# Side-chain replacements in an antibody Fv against archaeal SecB

The target was the archaeal preprotein translocase subunit SecB.

Target sequence: MDDVKIMGRFTDHTVRRVECKRTVDEISDFRLSYNFNITKKEIENKVFNIEYTFTIEYKEDVGLVVVEGALSYKDTPKALKDLSKNWDENTVFQQRLFNLIFRNAVTMVMDLSRHLDLPAPIFFPEIRPDQLK

Starting Fv, with heavy (HC) and light (LC) chains each numbered sequentially: VH: EVQLVESGGGLVQPGGSLRLSCAASGFSLENMRLSWVRQAPGKGLEWVATISGDGDKTYYLDSVKGRFTISRDSSKNTLYLQMNSLRAEDTAVYYCAPQLFFLILYWGQGTLVTVSS VL: DIQMTQSPSSLSASVGDRVTITCKASQNIYEALAWYQQKPGKAPKTLIYLASDSHTGVPSRFSGSGSGTDFTLTISSLQPEDFATYFCLQFKGKSSTFGQGTKVEIK

Predicted structure:
């Protein structure tokens, strides 16, 4: 098989814009809505450049947290051409990308929401000491 | 308040059918990857079915493919599992598992399905 | 499908012991692995996501490590509340798969 191994590395991750807002004085009812988008992917100077937006809405019109970022991926020219040409087929690369962005996005949205006294936008069940016995 | 409530389980004979529901409140299931996970009594966890966040693509455990159908109703914020031609090995607690990206974000309390003559 | 092989299937340990549980993936899953704790009659709870990131509120004695195909959950000093079954989950593929589970019992 002529498939190219994708074994490079991500570099230069930068959060370029954050937006957070709270539009109500008191929060009573809300519904969280999550959205993650890759907003740019292109090869430039033998580097695969990627931009993304991670959005959490507190509906309806309660609040918003947005993180926009950019990063680069470096690999051989052959690997980069394969990624560009066969994006949908490169599920392993997409998974690595999503895991990296998710790790950064979770940290950012938790911090931003806390600064506005918005409810935590991502909640994982806790293991508490009172679970003894 | 985030809540997931599974329902629709019960006792059914082999070859029977059940429809499981999972109603979410406090967050929207829209555009989320959603899964059903089951656990037979005294056994480990087993992934059963997934519906993707975009395009509603569906994926199934081989042993349930053709018998089970996962679907969602965004207007009711509800995930469904239609289970047909049930077999004894389908006996399990069924959990609703909404995912953020690829990680199970929340677990429901589960609903018991018992397939027995 | 990506197979997850979890070991050991069970272990006995005393309070204060260091416990190590492993999962091996049948192919590269990068960091797309989570660890869950489950007590009898309860839904699983998240301990570790993305191979090594602790969920909020998880005691510091729980740590995850690894990438690629080999992953480890470590409990540095076992406490009475830690006797439970532990599962790994891969979430790299189109469908997810669990390891078989490791039951941690009091010695």
């Amino acid at each position: 098989m002529d498939d190219v191994k994708i074994m490079g590395r991500f570099t230069d991750h930068t959060v370029r814009r954050v937006e957070c807002k709270r539009t109500v004085d008191e929060i009573s009812d809300f519904r969280l809505s999550y959205n993650f988008n890759i907003t740019k992917k292109e090869i430039e100077n033998k580097v695969f450049n990627i931009e993304y937006t991670f959005t959490i809405e507190y509906k309806e019109d309660v609040g918003l947290v947005v993180v926009e970022g950019a990063l680069s991926y470096k690999d051989t020219p052959k690997a980069l051409k394969d990624l560009s040409k066969n994006w949908d087929e490169n599920t392993v690369f997409q998974q690595r990308l999503f895991n990296l962005i998710f790790r950064n996005a979770v940290t950012m949205v938790m911090d931003l929401s806390r600064h506005l006294d918005l409810p935590a936008p991502i909640f994982f069940p806790e293991i508490r000491p009172d679970q003894l016995k | 308040e985030v809540q997931l409530v599974e329902s629709g389980g019960g006792l059914v004979q082999p070859g029977g059918s059940l429809r499981l529901s999972c109603a979410a409140s406090g967050f929207s299931l829209e555009n989320m990857r959603l899964s059903w996970v089951r656990q037979a009594p005294g056994k480990g966890l087993e992934w059963v079915a997934t519906i993707s966040g975009d395009g509603d693509k569906t994926y199934y455990l081989d042993s349930v493919k053709g018998r089970f159908t996962i679907s969602r109703d965004s207007s009711k914020n509800t995930l469904y599992l239609q289970m047909n031609s049930l077999r004894a090995e389908d006996t399990a607690v069924y959990y609703c598992a909404p995912q953020l990206f690829f990680l199970i974000l929340y677990w429901g309390q589960g609903t018991l399905v018992t397939v027995s003559s | 499908d990506i197979q997850m092989t979890q070991s050991p299937s069970s272990l006995s340990a005393s309070v204060g012991d260091r416990v190590t549980i492993t999962c091996k993936a049948s192919q590269n899953i990068y960091e797309a692995l989570a660890w869950y704790q489950q007590k009898p009659g309860k839904a699983p709870k998240t301990l570790i996501y993305l191979a090594s990131d602790s969920h909020t509120g998880v005691p510091s004695r729980f740590s995850g490590s690894g990438s690629g195909t080999d992953f480890t959950l470590t409990i540095s000093s076992l406490q009475p509340e830690d006797f439970a079954t532990y599962f790994c989950l891969q979430f790299k593929g189109k469908s997810s798969t669990f390891g078989q589970g490791t039951k941690v019992e009091i010695k």

All structures and outcomes below were computed, and none was checked by experiment.

## 1. HC Phe102 to Leu

Replacing HC Phe102 with Leu in CDR-H3 was predicted to be deleterious. The phenylalanine had only grazed SecB Gln95, yet the leucine variant could not be placed reliably on the target. So faint a contact did not explain the loss. The starting design remained the baseline.

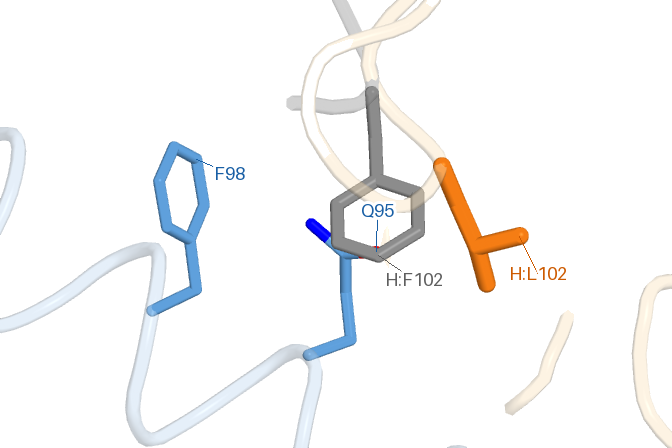
HC Phe102 (gray) to Leu (orange), with SecB Gln95 and Phe98 in blue. These views use one predicted model apiece and draw its polar contacts as dashes; the description keeps to bonds found in a majority of the models.

## 2. LC Thr56 to Leu

With LC Thr56 changed to Leu in CDR-L2, the modelled interface improved. Threonine had scarcely reached SecB Glu126, whereas leucine packed against SecB Val106 and Phe124, a hydrophobic patch that probably suited a larger, nonpolar side chain.

The pose also shifted, bringing HC Phe27, Leu100 and Leu103 against SecB Leu32, Phe54 and Phe98, respectively. These gains apparently outweighed the loss of HC Leu105 packing with SecB Phe124 and of the salt bridge between LC Asp53 and SecB Arg103. This variant became the baseline.

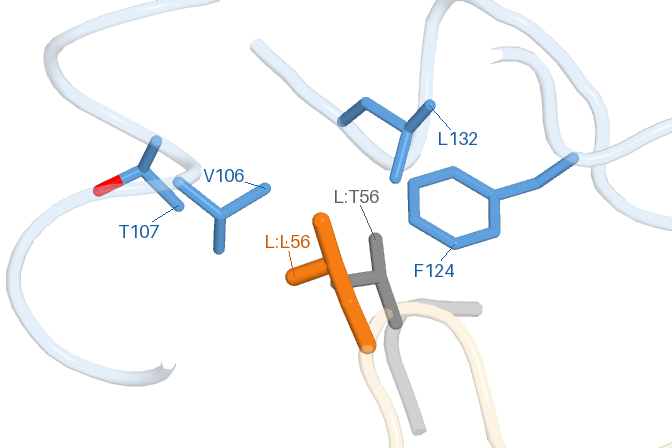
LC Thr56 to Leu, with the old binder superimposed on the new pose, beside SecB Val106, Thr107, Phe124 and Leu132.

## 3. HC Leu103 to Tyr

HC Leu103 to Tyr, in CDR-H3, made the Fv far less likely to bind, by the model. Leucine had rested against SecB Phe98 and Phe102, and with tyrosine no dependable pose emerged. This aromatic surface may have lacked room for a rigid ring, or a partner for its hydroxyl. Leucine was retained.

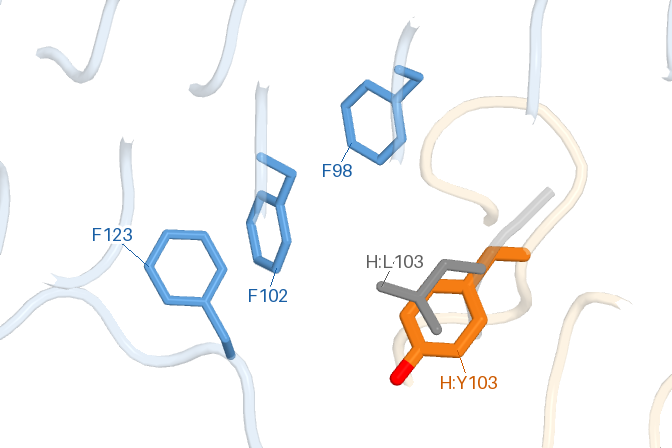
HC Leu103 to Tyr, with SecB Phe98, Phe102 and Phe123.

## 4. LC Phe91 to Tyr

The modelled interface deteriorated when LC Phe91 in CDR-L3 became Tyr. Both rings packed against SecB Gln95, but the hydrogen bond from the LC backbone to that glutamine disappeared, as did the salt bridge between LC Glu31 and SecB Arg96. Accommodating the extra hydroxyl perhaps disturbed the neighbouring loops. The baseline kept phenylalanine.

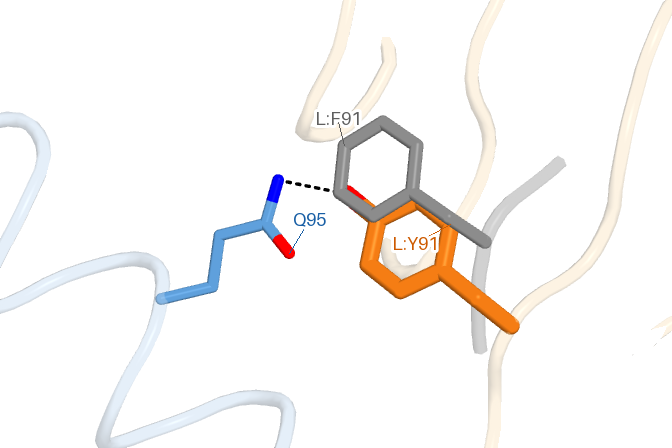
LC Phe91 to Tyr, beside SecB Gln95.

## 5. HC Tyr106 to Phe

Changing HC Tyr106 to Phe in CDR-H3 was expected to reduce affinity. Tyrosine had hydrogen-bonded to SecB Tyr34 and the backbone of SecB Phe123, while also packing against the latter. Phenylalanine, lacking the hydroxyl, lay against SecB Pro125 instead.

The Fv moved, HC Gly26 lost its backbone bond to SecB Leu32, and HC Phe27 left SecB Leu32 and Tyr34. The hydroxyl therefore seemed to help position the heavy chain, and tyrosine stayed.

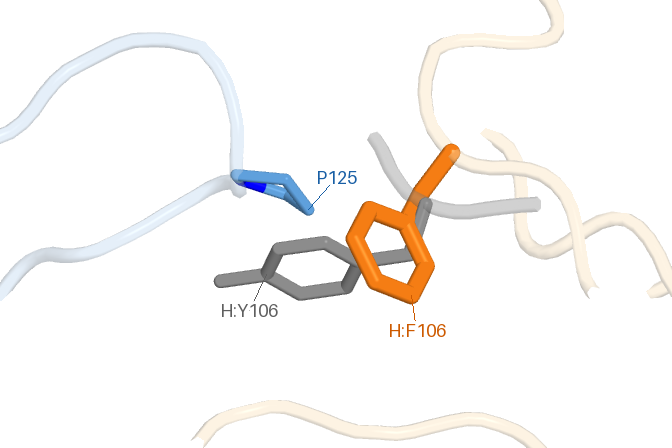
HC Tyr106 to Phe near SecB Pro125, with the old binder overlaid on the new pose.

## 6. HC Gly26 to Asn

In CDR-H1, HC Gly26 to Asn was predicted to be neutral. The hydrogen bond to SecB Leu32 survived, plausibly because it joined backbone to backbone and needed no particular side chain. Elsewhere, HC Phe27 lost its packing with SecB Leu32, and the LC Phe91 backbone switched its hydrogen bond from SecB Gln95 to Thr91. The replacement was not carried forward.

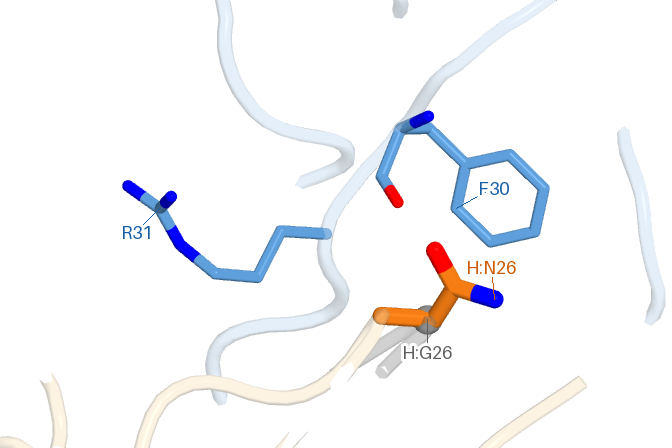
HC Gly26 to Asn, with SecB Phe30 and Arg31.

## 7. LC Glu31 to Gln

The variant with LC Glu31 changed to Gln in CDR-L1 was less likely to bind, by the model. Glutamate had packed against SecB Arg96 and formed a salt bridge with it. Glutamine, similar in size but uncharged, held no lasting target contact, suggesting that the charge mattered.

Hydrogen bonds appeared from the HC Phe102 backbone to SecB Gln95 and from LC Tyr49 to SecB Arg103, but HC Leu100 and Leu103 lost packing with the target's phenylalanines. The baseline was unchanged.

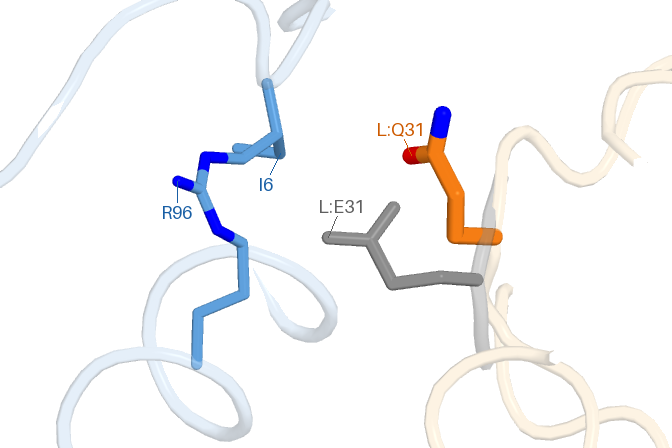
LC Glu31 to Gln, with SecB Ile6 and Arg96.

## 8. LC Glu31 to Arg

Replacing the same LC Glu31 with Arg was predicted to be strongly deleterious. The acidic partner of SecB Arg96 was gone, and the Fv found no convincing placement. Repulsion between the arginines was a likely cause, consistent with reversing the charge costing more than removing it. Glutamate was kept.

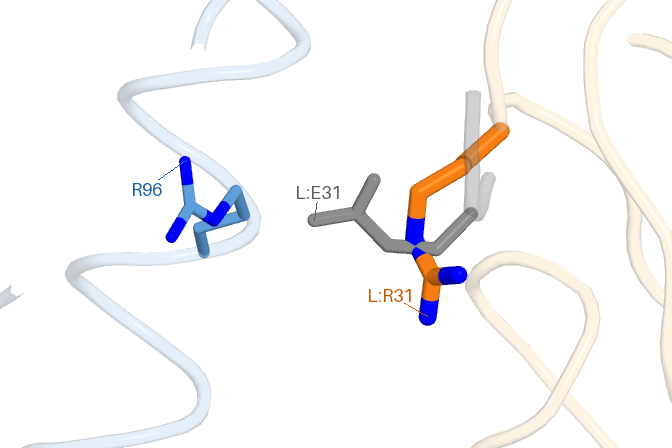
LC Glu31 to Arg, beside SecB Arg96.

## 9. LC Lys94 to His

LC Lys94 to His, in CDR-L3, was expected to enhance affinity. Lysine had made no persistent contact with the target, while histidine packed against Thr91 on a SecB helix. A compact ring may have settled there more readily than a long, flexible, charged chain, putting an idle position to use. LC His94 joined LC Leu56 in the baseline.

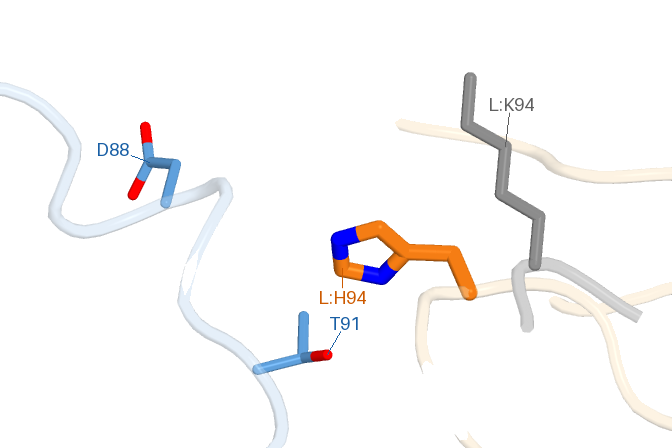
LC Lys94 to His, with SecB Asp88 and Thr91.

## 10. HC Ser28 to Gln

The modelled interface was about as good after HC Ser28 in CDR-H1 became Gln. The main-chain hydrogen bond with SecB Leu32 persisted, while packing moved along the strand from SecB Ser33 to Arg31. This looked like an even exchange, and the baseline retained serine.

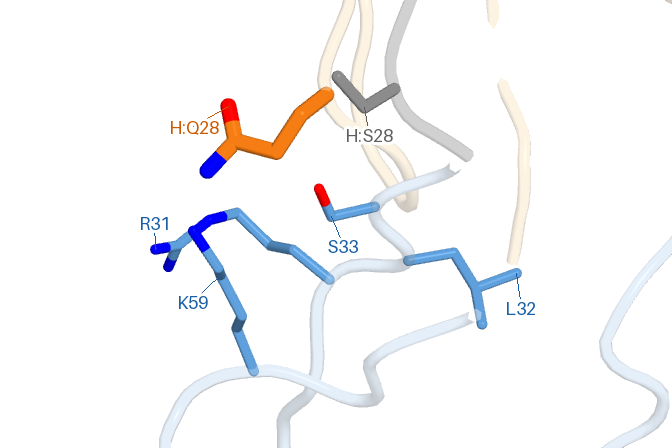
HC Ser28 to Gln, with SecB Arg31, Leu32, Ser33 and Lys59.

## 11. LC Tyr49 to Thr

The framework replacement LC Tyr49 to Thr caused the modelled interface to deteriorate. Tyrosine had packed against SecB Asn99, but threonine only brushed SecB Gln95 and Asn99, probably for lack of reach.

In the altered pose, LC Leu56 met SecB Phe102 and the HC Phe102 backbone bonded to SecB Gln95. However, HC Leu100 and Leu103 left SecB Phe102, and HC Tyr106 lost its hydrogen bond to SecB Tyr34. The variant was set aside.

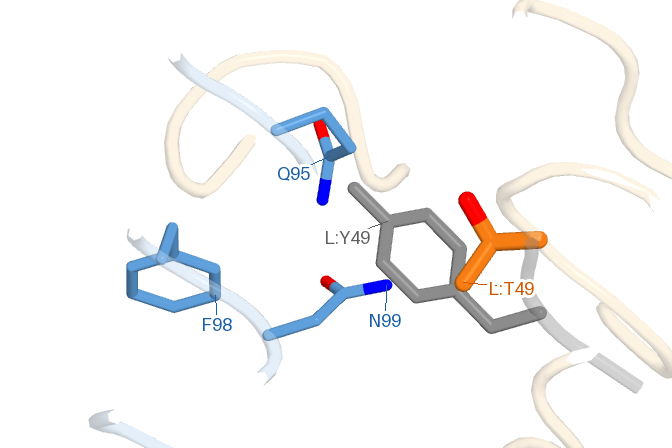
LC Tyr49 to Thr, with SecB Gln95, Phe98 and Asn99.

## 12. HC Leu100 to Gly

Exchanging HC Leu100 for Gly in CDR-H3 was expected to reduce affinity sharply. Leucine had packed against SecB Phe98 and Phe102, whereas glycine made only glancing contact with SecB Phe124.

The Fv repositioned, and although HC Phe102 reached SecB Phe98, HC Leu105 and Tyr106 lost contacts with SecB Tyr34, as did LC Leu50 with SecB Gln95. Removing the side chain probably left a hydrophobic gap and loosened the loop. Leucine stayed.

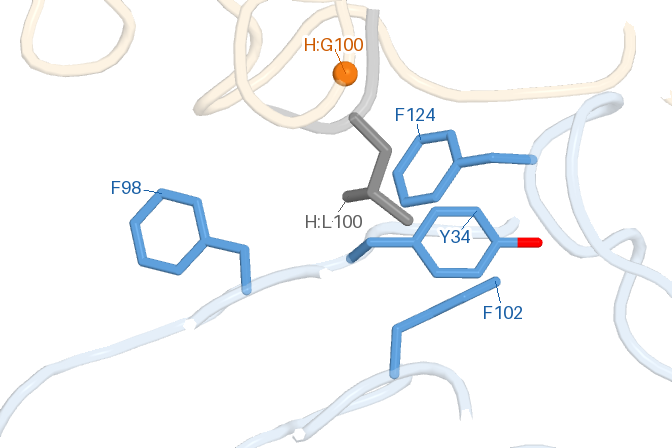
HC Leu100 to Gly, with SecB Tyr34, Phe98, Phe102 and Phe124.

## 13. LC Ala32 to Trp

When LC Ala32 in CDR-L1 became Trp, the modelled interface deteriorated markedly. Tryptophan packed against SecB Val92 and Gln95, which alanine had hardly reached, and HC Phe101 gained contact with SecB Phe54.

But the pose changed, LC Glu31 lost its packing and salt bridge with SecB Arg96, and HC Leu100 left SecB Phe98. The bulky indole seemed to gain local contact by displacing more valuable interactions. Alanine was retained.

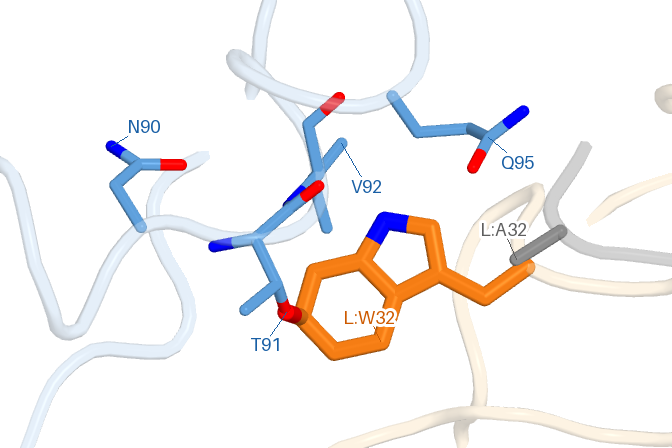
LC Ala32 to Trp, with SecB Asn90, Thr91, Val92 and Gln95.

## 14. HC Phe102 to Leu on the current baseline

Repeated with LC Leu56 and His94 present, HC Phe102 to Leu was predicted to be highly deleterious. By now the phenylalanine packed against SecB Thr91 and Gln95. Leucine kept the Gln95 contact and bonded to it through its backbone, but no longer packed against Thr91, and LC Phe91 lost its own backbone bond to SecB Gln95. The ring's fuller engagement might explain why the penalty exceeded that in variant 1. The baseline stood.

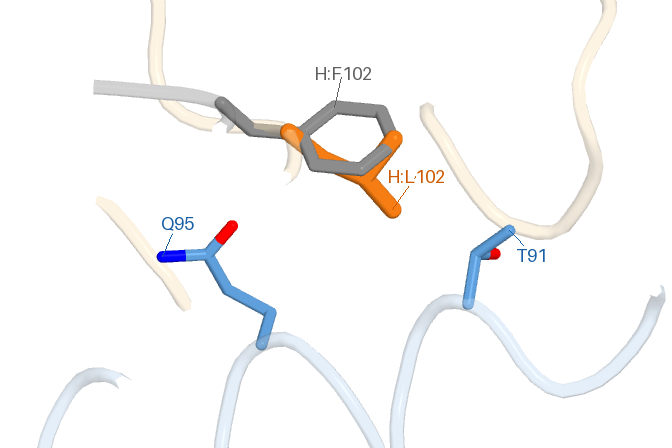
HC Phe102 to Leu, with SecB Thr91 and Gln95.

## 15. LC Asp53 to Gln

LC Asp53 to Gln, in CDR-L2, made the Fv more likely to bind, by the model. In this baseline, aspartate had hydrogen-bonded to SecB Asn99 and packed against SecB Arg103, with which it again formed a salt bridge. Glutamine simply packed against Asn99.

New hydrogen bonds linked LC Tyr49 to SecB Asn99 and LC His94 to the SecB Asp88 backbone, while packing was lost between HC Leu100 and SecB Phe102 and between LC Phe91 and SecB Gln95. The new bonds may have compensated, though the contacts did not clearly explain the gain. The replacement was kept.

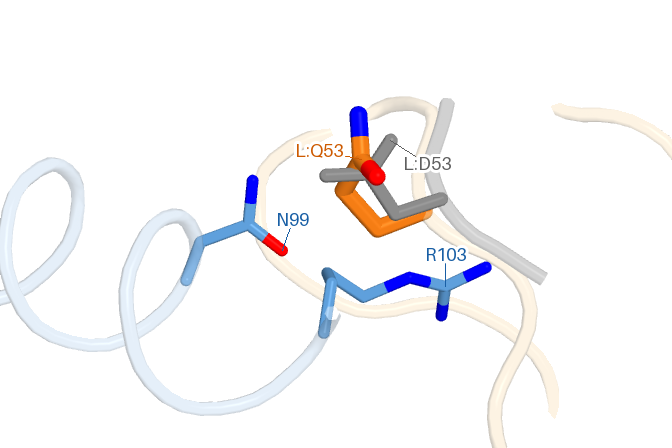
LC Asp53 to Gln, with SecB Asn99 and Arg103.

## The resulting design

The best design combined LC Thr56 to Leu, LC Lys94 to His and LC Asp53 to Gln. Its interface was confidently modelled and predicted to be far better than the starting one.

Final sequence: VH: EVQLVESGGGLVQPGGSLRLSCAASGFSLENMRLSWVRQAPGKGLEWVATISGDGDKTYYLDSVKGRFTISRDSSKNTLYLQMNSLRAEDTAVYYCAPQLFFLILYWGQGTLVTVSS VL: DIQMTQSPSSLSASVGDRVTITCKASQNIYEALAWYQQKPGKAPKTLIYLASQSHLGVPSRFSGSGSGTDFTLTISSLQPEDFATYFCLQFKGHSSTFGQGTKVEIK

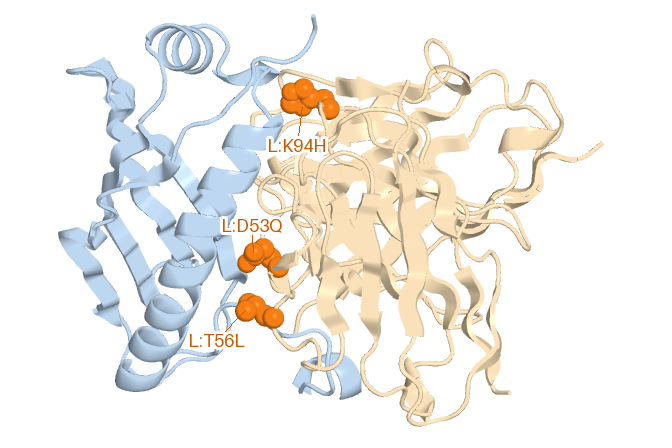
The final complex, with SecB in pale blue, the Fv in pale orange and the replaced side chains as orange spheres.

## What SecB wanted from a binder

The predictions favored a hydrophobic CDR-H3 against the target's aromatic residues, with HC Leu100, Phe101, Leu103 and Leu105 together covering SecB Tyr34, Phe36, Phe98 and Phe102. They also favored a ring at HC 102 and a tyrosine hydroxyl at HC 106. HC 26 and 28 bonded to SecB Leu32 through their backbones and tolerated the amide side chains tried.

On the light chain, the preferred residues were a nonpolar Leu56 against SecB Val106 and Phe124, an acidic Glu31 opposite SecB Arg96, and a compact His94 beside SecB Asp88 and Thr91. LC Tyr49 and Gln53 suited SecB Asn99, while the salt bridge to SecB Arg103 appeared dispensable.

The predictions argued against removing or reversing the charge at LC 31, shrinking HC 100, HC 102 or LC 49, and adding bulk at HC 103, LC 32 or LC 91.